The target was a bacterial nucleotidyltransferase domain-containing protein.

Target sequence: MKAEDNPMNRCAGFREPLSLFRYTAEQREEILAALKGVLAAQPEVVFAYAYGSFLENRPFRDIDVGIYVTVEDERRAASLALDTATTLEAAVRCLFMREPRGVSGENCPCLRCPPVDVRVLNWAPVSFCYHVLRGRLLFSRDEDVRARWAERVISCYLDSRPLRHRALKEAMLSWT

Starting antibody Fv, numbered sequentially along each chain: VH: EVKLEESGGGLVQPGGSMKLSCAASGFDVSDESVDWVRQSPEKGLEWVAEIRQILPYLAIHYAESVKGRFTVSRDDSKSSVYLQMNSLRAEDTGIYYCSGGYLEYWGQGTLVTVSA VL: QVVLTQSPGIMSASPGEKVTITCSASSSVDTIYWFQQKPGTSPKLWIYSTSNLASGVPARFRGSGSGTSYSLTISRMEAEDAATYYCQQYELGSLTFGGGTKLEIK

The predicted pose of the binder on its target:
Amino acid sequence: MKAEDNPMNRCAGFREPLSLFRYTAEQREEILAALKGVLAAQPEVVFAYAYGSFLENRPFRDIDVGIYVTVEDERRAASLALDTATTLEAAVRCLFMREPRGVSGENCPCLRCPPVDVRVLNWAPVSFCYHVLRGRLLFSRDEDVRARWAERVISCYLDSRPLRHRALKEAMLSWT
Amino acid sequence: EVKLEESGGGLVQPGGSMKLSCAASGFDVSDESVDWVRQSPEKGLEWVAEIRQILPYLAIHYAESVKGRFTVSRDDSKSSVYLQMNSLRAEDTGIYYCSGGYLEYWGQGTLVTVSA
Amino acid sequence: QVVLTQSPGIMSASPGEKVTITCSASSSVDTIYWFQQKPGTSPKLWIYSTSNLASGVPARFRGSGSGTSYSLTISRMEAEDAATYYCQQYELGSLTFGGGTKLEIK
């Protein structure tokens, strides 16, 4: 059945189904290098992590990036994150869609270009930051700031979860 | 006007080395894509390498047949791109083109012959 | 690692005849580029992004296709169209050309 003859395509609702993406390990490393280059060129970004299923050898829906910024205004930081996501998506597109100068990407969709989601880490919940920490460090402009942030996240994560606290306490008692 | 000019080709023995140059004008190599493409009667057009600027990331890739033997580089001050070819084999024989703007602009090519 | 297979390898066409050259990809690709090359000259970008004619390309040329199947069509063959045509695709880190189709005028 051709796509134009499929009634489900003509009657699809407001949103298209989410795409699943898959990269080889080499493609993943090239994408990570490009993300690093873009983020490092933004002076307001102190450090950044990639995280989530994009880093795993399995299908994924988007590329997740966490940024820690020098911007003190939370609204301005959120705006920076949105602009950064757009720039990162453009960089990914350029890796896959070698287009002549002046050709708009909007007329040639990139079927292998996932959305990029950028989140600000400065005010994010501890459990989220701990999840981000388990990802991949893309770059750091100030390792003292990043190391202190990481230490605080780990410390607060271990202290703030009663189940984790109980499990750790029980594990420590078994050592004696 | 965009102009690309390859040089450095010639006769070389198997196992030898050679460096090709691509001089560009009307085209900013520091802000664009440059590819090396070779051509032989046996294989037709065969991509060799890319070097391209994806702000500020520099993407460099090689065809599997030349990986580890060839190195592409760029000298922005000379508006030039280079292809260093080592451990040359008979199958590397062909006309080598440099091409810019995602294969939109082509030089005239330089002949490389790898023969004993 | 995408292999492009062009068909036919060689063909002849009379003036005014419709010509179709195909390019088949071993796996789905986003887009295909076409190049024209005449003996003793460098390749020329002919069709970009599957269906867009490069500057100076006559309107009798058309590109089409999607997924794994692409084609270049000449609505009415002219003598100057005799050349070798190559399709090309890019996957991140790997750029490949088809084997070429030599088009001759009868």

Every structure and effect described here came from computational prediction, and none was measured.

## Variant 1: heavy-chain Pro56Ala

Heavy-chain Pro56, in CDR-H2, rested against Gly37, Val38 and Ala41 of a target helix. Pro56Ala appeared to improve predicted binding greatly and became the template. Alanine only grazed the same residues, so added contact could not explain the gain. Removing the proline ring may have relieved crowding or let the loop settle more favorably.

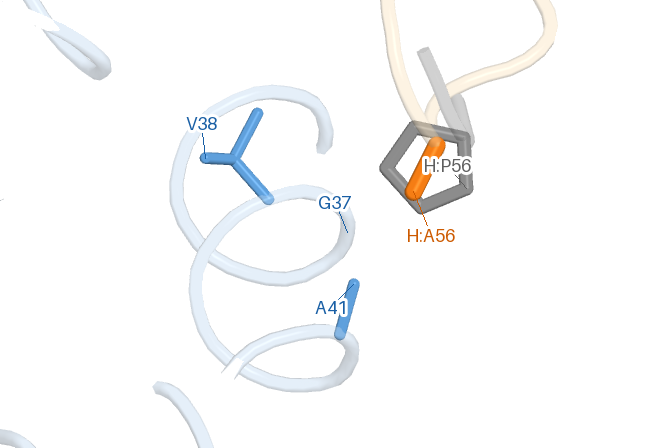
Heavy-chain Pro56Ala beside target Gly37, Val38 and Ala41, with the old side chain gray, the new one orange and target residues blue. Each close-up shows one of several predicted models, with close polar atoms joined by dashes; the text goes by what most predictions agree on, which may be fewer bonds.

## Variant 2: light-chain Glu91Gly + Leu92Ile

In CDR-L3, light-chain Glu91 formed a salt bridge with target Arg112, while Leu92 lay against target Gln27, Glu30, Leu95 and Phe96. In modelled binding, Glu91Gly + Leu92Ile was on par with the template, which was retained. The glycine backbone hydrogen-bonded to target Arg98, and isoleucine added target Ile31. The binder shifted, gaining some CDR-H2 packing but losing the salt bridge from heavy-chain Asp35 to target Arg98. Gains and losses may have cancelled.

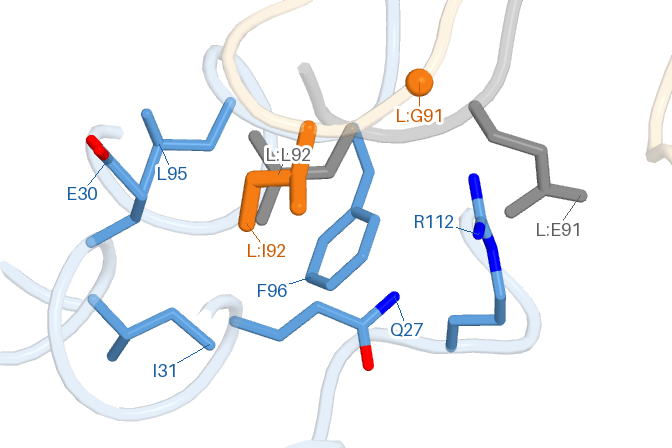
Light-chain Glu91Gly + Leu92Ile with target Gln27, Glu30, Ile31, Leu95, Phe96 and Arg112.

## Variant 3: heavy-chain Asp28Asn + light-chain Thr31Ser

Neither heavy-chain Asp28 in CDR-H1 nor light-chain Thr31 in CDR-L1 touched the target consistently. Predictions for the two substitutions suggested essentially unchanged binding, and the template stood. The replacements also made no lasting contact, as might be expected of similarly small polar side chains.

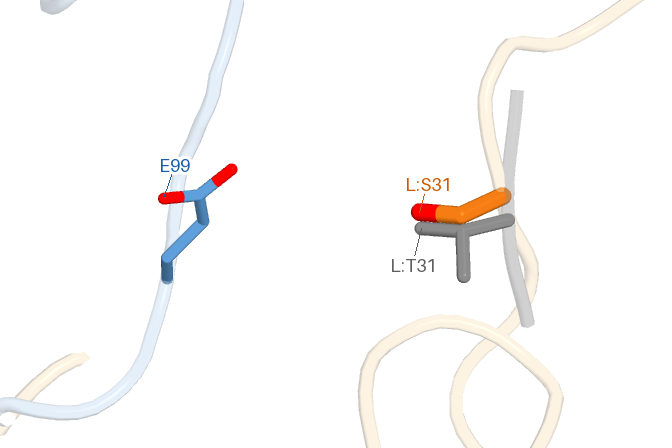
Light-chain Thr31Ser with target Glu99.

## Variant 4: heavy-chain Leu103Arg

Heavy-chain Leu103, in CDR-H3, made only marginal contact with target Arg98. Leu103Arg seemed to diminish predicted affinity and was discarded. It placed a positive charge near target Arg98, and repulsion probably outweighed a new hydrogen bond from light-chain Tyr90 to the backbone of target Leu95.

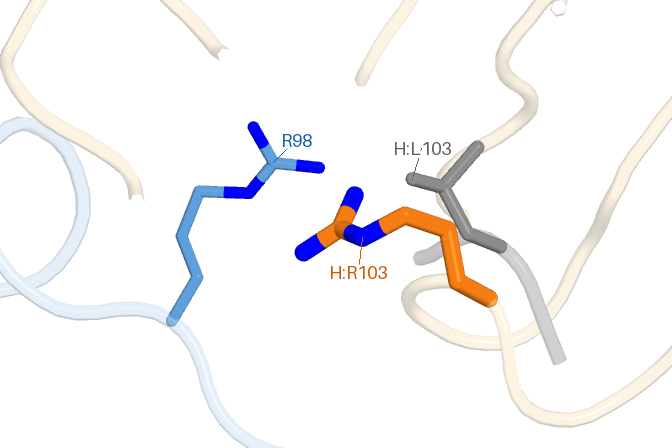
Heavy-chain Leu103Arg with target Arg98.

## Variant 5: heavy-chain Tyr102Ile + light-chain Tyr48Arg

Heavy-chain Tyr102 in CDR-H3 contacted Arg98 and Glu99 of a target loop, and light-chain framework residue Tyr48 met Pro100 and Val103 of that loop. The two substitutions appeared to improve computed binding and were carried forward. Isoleucine kept the tyrosine's partners and added target Pro100, whereas arginine only brushed target Pro100 and Val103. A compact, branched side chain may have fitted the loop better, although neither substitution was tested alone.

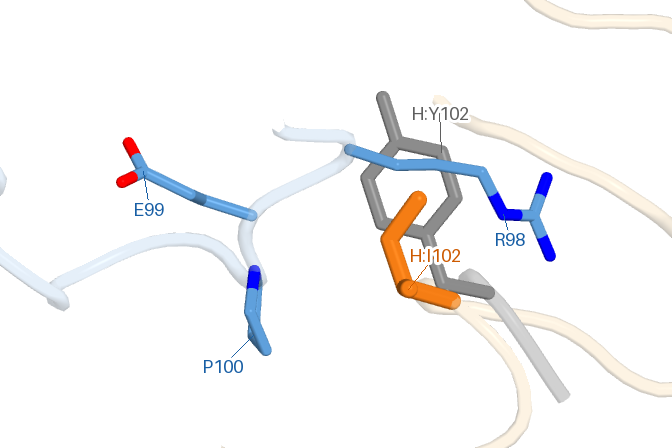
Heavy-chain Tyr102Ile with target Arg98, Glu99 and Pro100.

## Variant 6: light-chain Asp30Asn + Ser49Val

Light-chain Asp30 in CDR-L1 lightly touched target Leu111, and Ser49 in CDR-L2 had no stable partner. Asp30Asn + Ser49Val was predicted to make the binder far inferior to the template and was rejected. Asparagine packed against and hydrogen-bonded to target Arg112, while valine grazed target Glu99. However, the binder moved, and heavy-chain Glu32 lost its packing and salt bridge with target Arg101. That loss, or the removal of a negative charge facing an arginine-rich surface, may have been responsible.

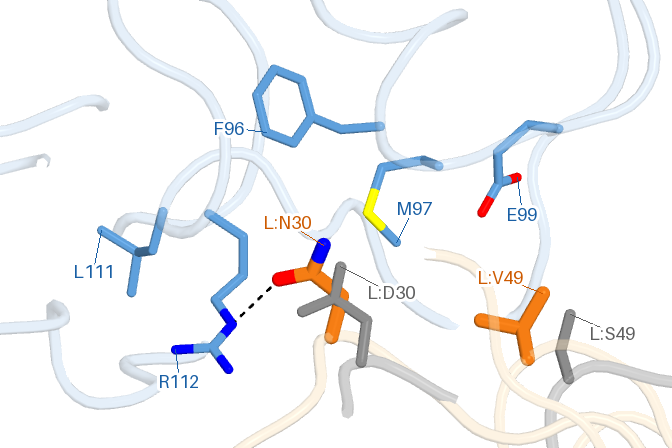
Light-chain Asp30Asn + Ser49Val with target Phe96, Met97, Glu99, Leu111 and Arg112.

## Variant 7: heavy-chain Leu55Phe + Gly101Asn

Heavy-chain Leu55 in CDR-H2 leaned on target Val38, and Gly101 in CDR-H3 scarcely reached target Pro100. Modelling Leu55Phe + Gly101Asn suggested better binding, and the variant became the template. Phenylalanine lay across Thr87, Ala90 and Ala91 of another target helix, whose small side chains plausibly left room for a flat ring. Asparagine packed against target Pro100 and hydrogen-bonded to the backbone of target Arg101. Either could have contributed.

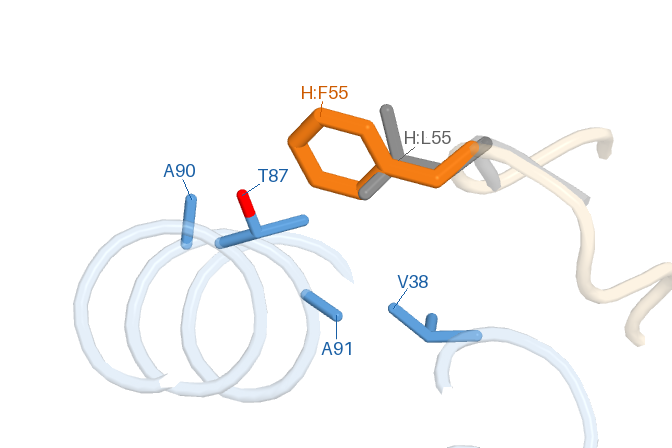
Heavy-chain Leu55Phe with target Val38, Thr87, Ala90 and Ala91.

## Variant 8: light-chain Leu92Met

Light-chain Leu92 still sat among target Gln27, Glu30, Leu95 and Phe96. Leu92Met seemed to leave predicted affinity intact and was not adopted. Like isoleucine earlier, methionine kept these contacts and added target Ile31. The site apparently accepted several medium-sized hydrophobic side chains.

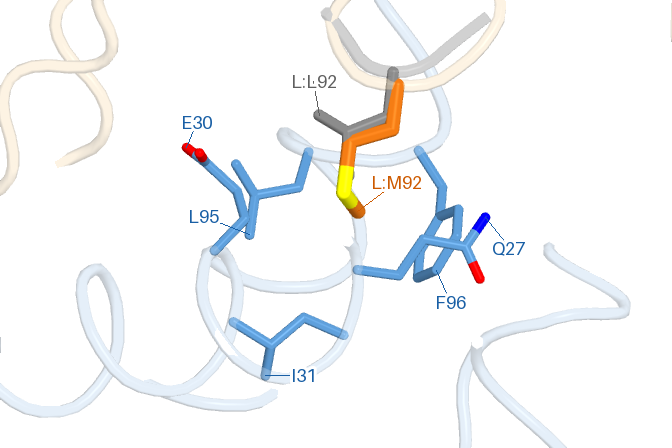
Light-chain Leu92Met with target Gln27, Glu30, Ile31, Leu95 and Phe96.

## Variant 9: heavy-chain Glu50Tyr + light-chain Asn52Trp

Heavy-chain Glu50 in CDR-H2 formed a salt bridge with target Arg98, while light-chain Asn52 in CDR-L2 just reached target Asn107. The two substitutions appeared to impair modelled binding severely and were dropped. Tyrosine found no consistent partner, and tryptophan only skimmed target Asp5 and Glu106. The binder shifted, and heavy-chain Asp35 also lost its salt bridge to target Arg98. Depriving this arginine of both acidic partners was the likeliest cause, though an effect of the tryptophan could not be excluded.

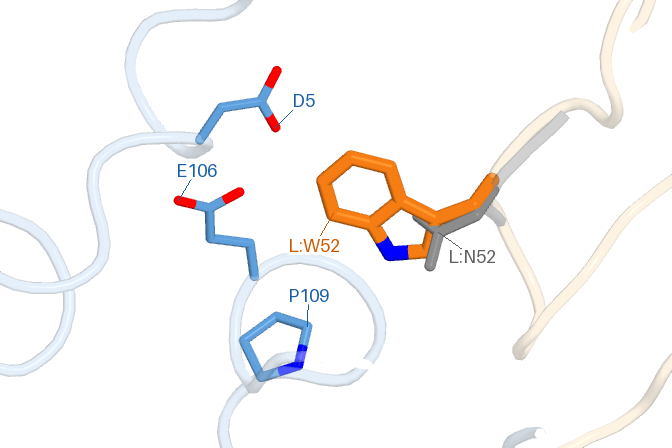
Light-chain Asn52Trp with target Asp5, Glu106 and Pro109, the old binder superimposed on the new pose.

## Variant 10: heavy-chain Asp31Thr + Asn101Val

Heavy-chain Asp31 in CDR-H1 held target Arg101 through a salt bridge and a backbone hydrogen bond. Heavy-chain Asn101 contacted target Pro100 and the backbone of target Arg101. With Asp31Thr + Asn101Val, predicted binding was comparable to that of the template, which remained in place. The binder moved, threonine hardly touched target Arg101, and valine made no regular contact. The lost interactions were evidently dispensable, perhaps because heavy-chain Glu32 could still pair with that arginine.

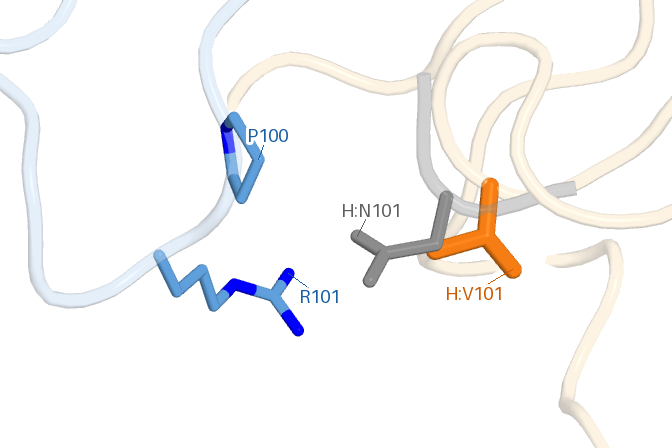
Heavy-chain Asn101Val with target Pro100 and Arg101.

## Variant 11: light-chain Arg48Ile

In the template, light-chain Arg48 rested on target Val103. Calculations for Arg48Ile suggested unchanged binding, so arginine stayed. Isoleucine made the same contact, implying that nonpolar packing sufficed and the positive charge contributed little.

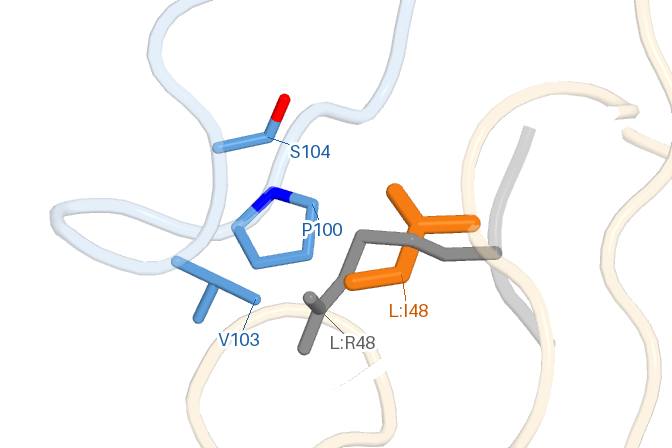
Light-chain Arg48Ile with target Pro100, Val103 and Ser104.

## Variant 12: light-chain Tyr90Asn

Light-chain Tyr90, in CDR-L3, lay against target Arg98. Tyr90Asn seemed to diminish computed affinity and was set aside. Asparagine still touched that arginine and added hydrogen bonds to the backbone of target Met97 and Arg98, but the binder shifted. These bonds probably could not replace an aromatic ring, which offers arginine a broad, electron-rich surface.

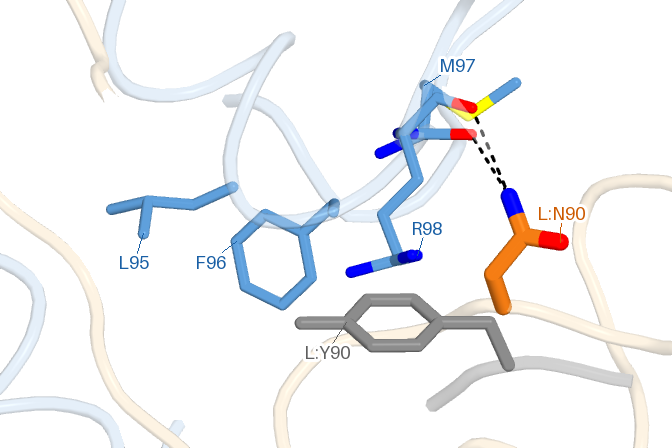
Light-chain Tyr90Asn with target Leu95, Phe96, Met97 and Arg98.

## Variant 13: heavy-chain Asp31Thr + Asn101Asp

Heavy-chain Asp31 and Asn101 both bonded to target Arg101, and the asparagine also touched target Pro100. Asp31Thr + Asn101Asp appeared to have no appreciable effect on predicted binding, and the template was kept. Threonine again gave up the salt bridge, while aspartate reproduced the asparagine's contacts. Since valine had fared similarly without them, heavy-chain position 101 seemed tolerant, which indirectly pointed to phenylalanine as the main contributor in variant 7.

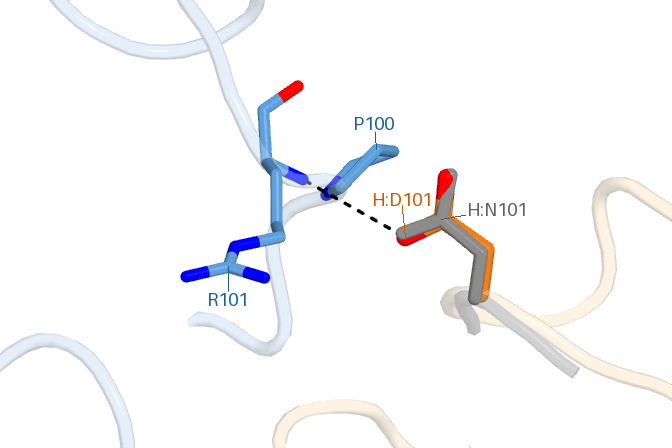
Heavy-chain Asn101Asp with target Pro100 and Arg101.

## Variant 14: heavy-chain Tyr57Met

Heavy-chain Tyr57, in CDR-H2, hydrogen-bonded to target Glu30 and covered Glu30, Ala33 and Ala34 along the target helix. In terms of modelled binding, Tyr57Met made the binder far inferior to the template and was not retained. Methionine reached both alanines but lost the glutamate, and the binder changed position. A flexible chain presumably could not reproduce the fit of a rigid ring with a hydroxyl at its tip.

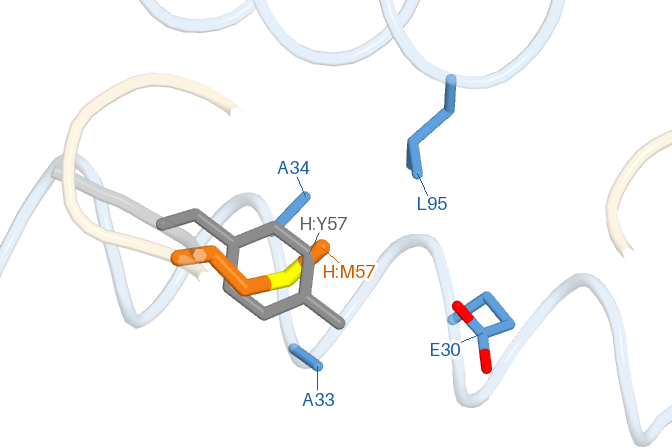
Heavy-chain Tyr57Met with target Glu30, Ala33, Ala34 and Leu95.

## Variant 15: heavy-chain Glu104Leu + light-chain Thr31Trp

Heavy-chain Glu104 in CDR-H3 made slight contact with target Pro100, and light-chain Thr31 had no persistent partner. Predictions for the two substitutions suggested better binding, and both entered the template. Leucine packed against target Pro100, and tryptophan spanned target Met97, Cys108 and Pro109. Light-chain Asp30 and Arg48 also gained hydrogen bonds, to target Arg15 and Ser104 respectively. Burial of more nonpolar surface probably helped, with tryptophan reaching a patch that threonine and serine had not, but the individual contributions were unresolved.

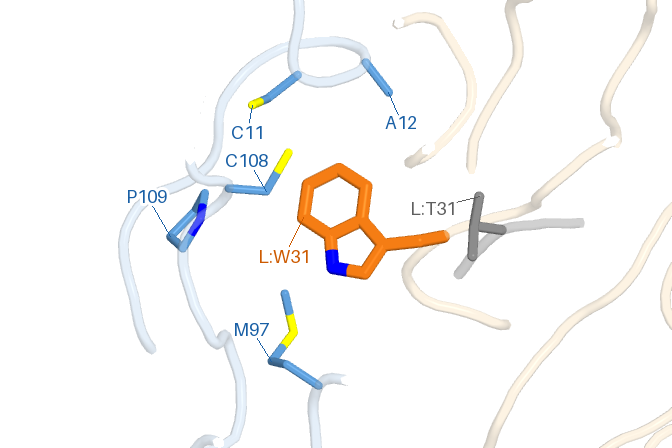
Light-chain Thr31Trp with target Cys11, Ala12, Met97, Cys108 and Pro109.

## Variant 16: heavy-chain Tyr57Lys

Heavy-chain Tyr57 had kept its hydrogen bond to target Glu30 and its packing on target Ala33 and Ala34. Tyr57Lys seemed to diminish predicted affinity sharply and was not taken forward. Lysine formed a salt bridge with the glutamate and touched both alanines, but light-chain hydrogen bonds to target Ala12 and Arg15 disappeared. Together with the methionine result, this suggested that the aromatic ring mattered and that a polar link to target Glu30 was not enough.

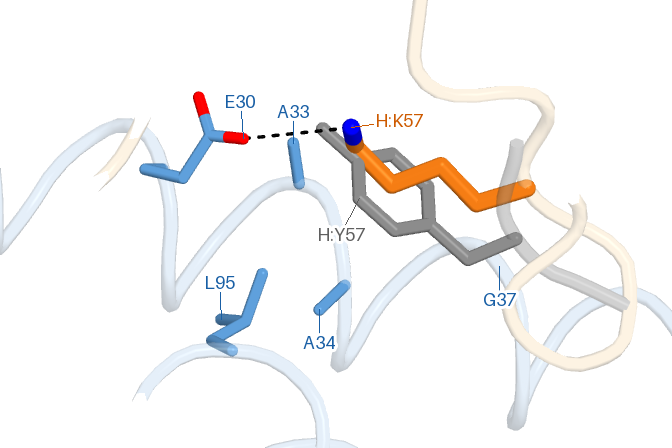
Heavy-chain Tyr57Lys with target Glu30, Ala33, Ala34, Gly37 and Leu95.

## The resulting design and the target's preferences

Variant 15 was the best design overall, with a confidently modelled interface and far better predicted binding than the starting antibody. It carried heavy-chain Leu55Phe + Pro56Ala + Gly101Asn + Tyr102Ile + Glu104Leu and light-chain Thr31Trp + Tyr48Arg.

Final sequence: VH: EVKLEESGGGLVQPGGSMKLSCAASGFDVSDESVDWVRQSPEKGLEWVAEIRQIFAYLAIHYAESVKGRFTVSRDDSKSSVYLQMNSLRAEDTGIYYCSGNILLYWGQGTLVTVSA VL: QVVLTQSPGIMSASPGEKVTITCSASSSVDWIYWFQQKPGTSPKLWIRSTSNLASGVPARFRGSGSGTSYSLTISRMEAEDAATYYCQQYELGSLTFGGGTKLEIK

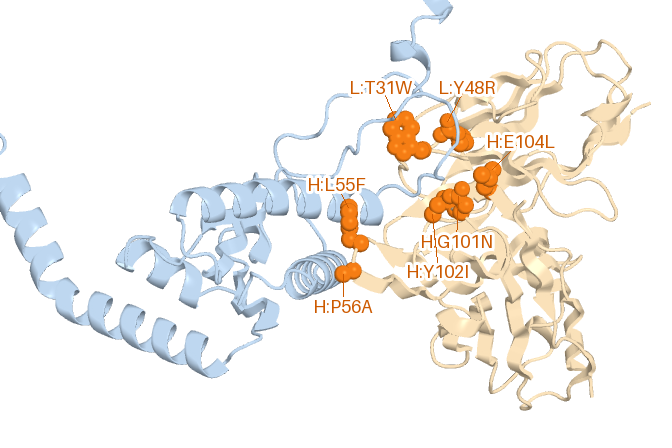
The final complex, with the target pale blue, the binder pale orange and side chains differing from the start as orange spheres.

The predictions favored a binder that surrounded target Arg98 with acidic side chains at heavy-chain positions 35 and 50 and an aromatic ring at light-chain position 90. Acids at heavy-chain position 32 and light-chain position 30, facing target Arg101 and Arg112, also seemed worth keeping. Against the target helices, they favored tyrosine at heavy-chain position 57, alanine over proline at 56 and probably phenylalanine at 55. Against the target loops, the preferred combinations included branched hydrophobic residues at heavy-chain positions 102 and 104 and tryptophan at light-chain position 31, although each was tested only in a pair.

Light-chain positions 48 and 92 and heavy-chain positions 31 and 101 tolerated the alternatives tried. The predictions argued against adding positive charge beside target Arg98, removing its acidic partners, or trading the tyrosines at heavy-chain position 57 and light-chain position 90 for non-aromatic residues, even ones that formed new hydrogen bonds or salt bridges.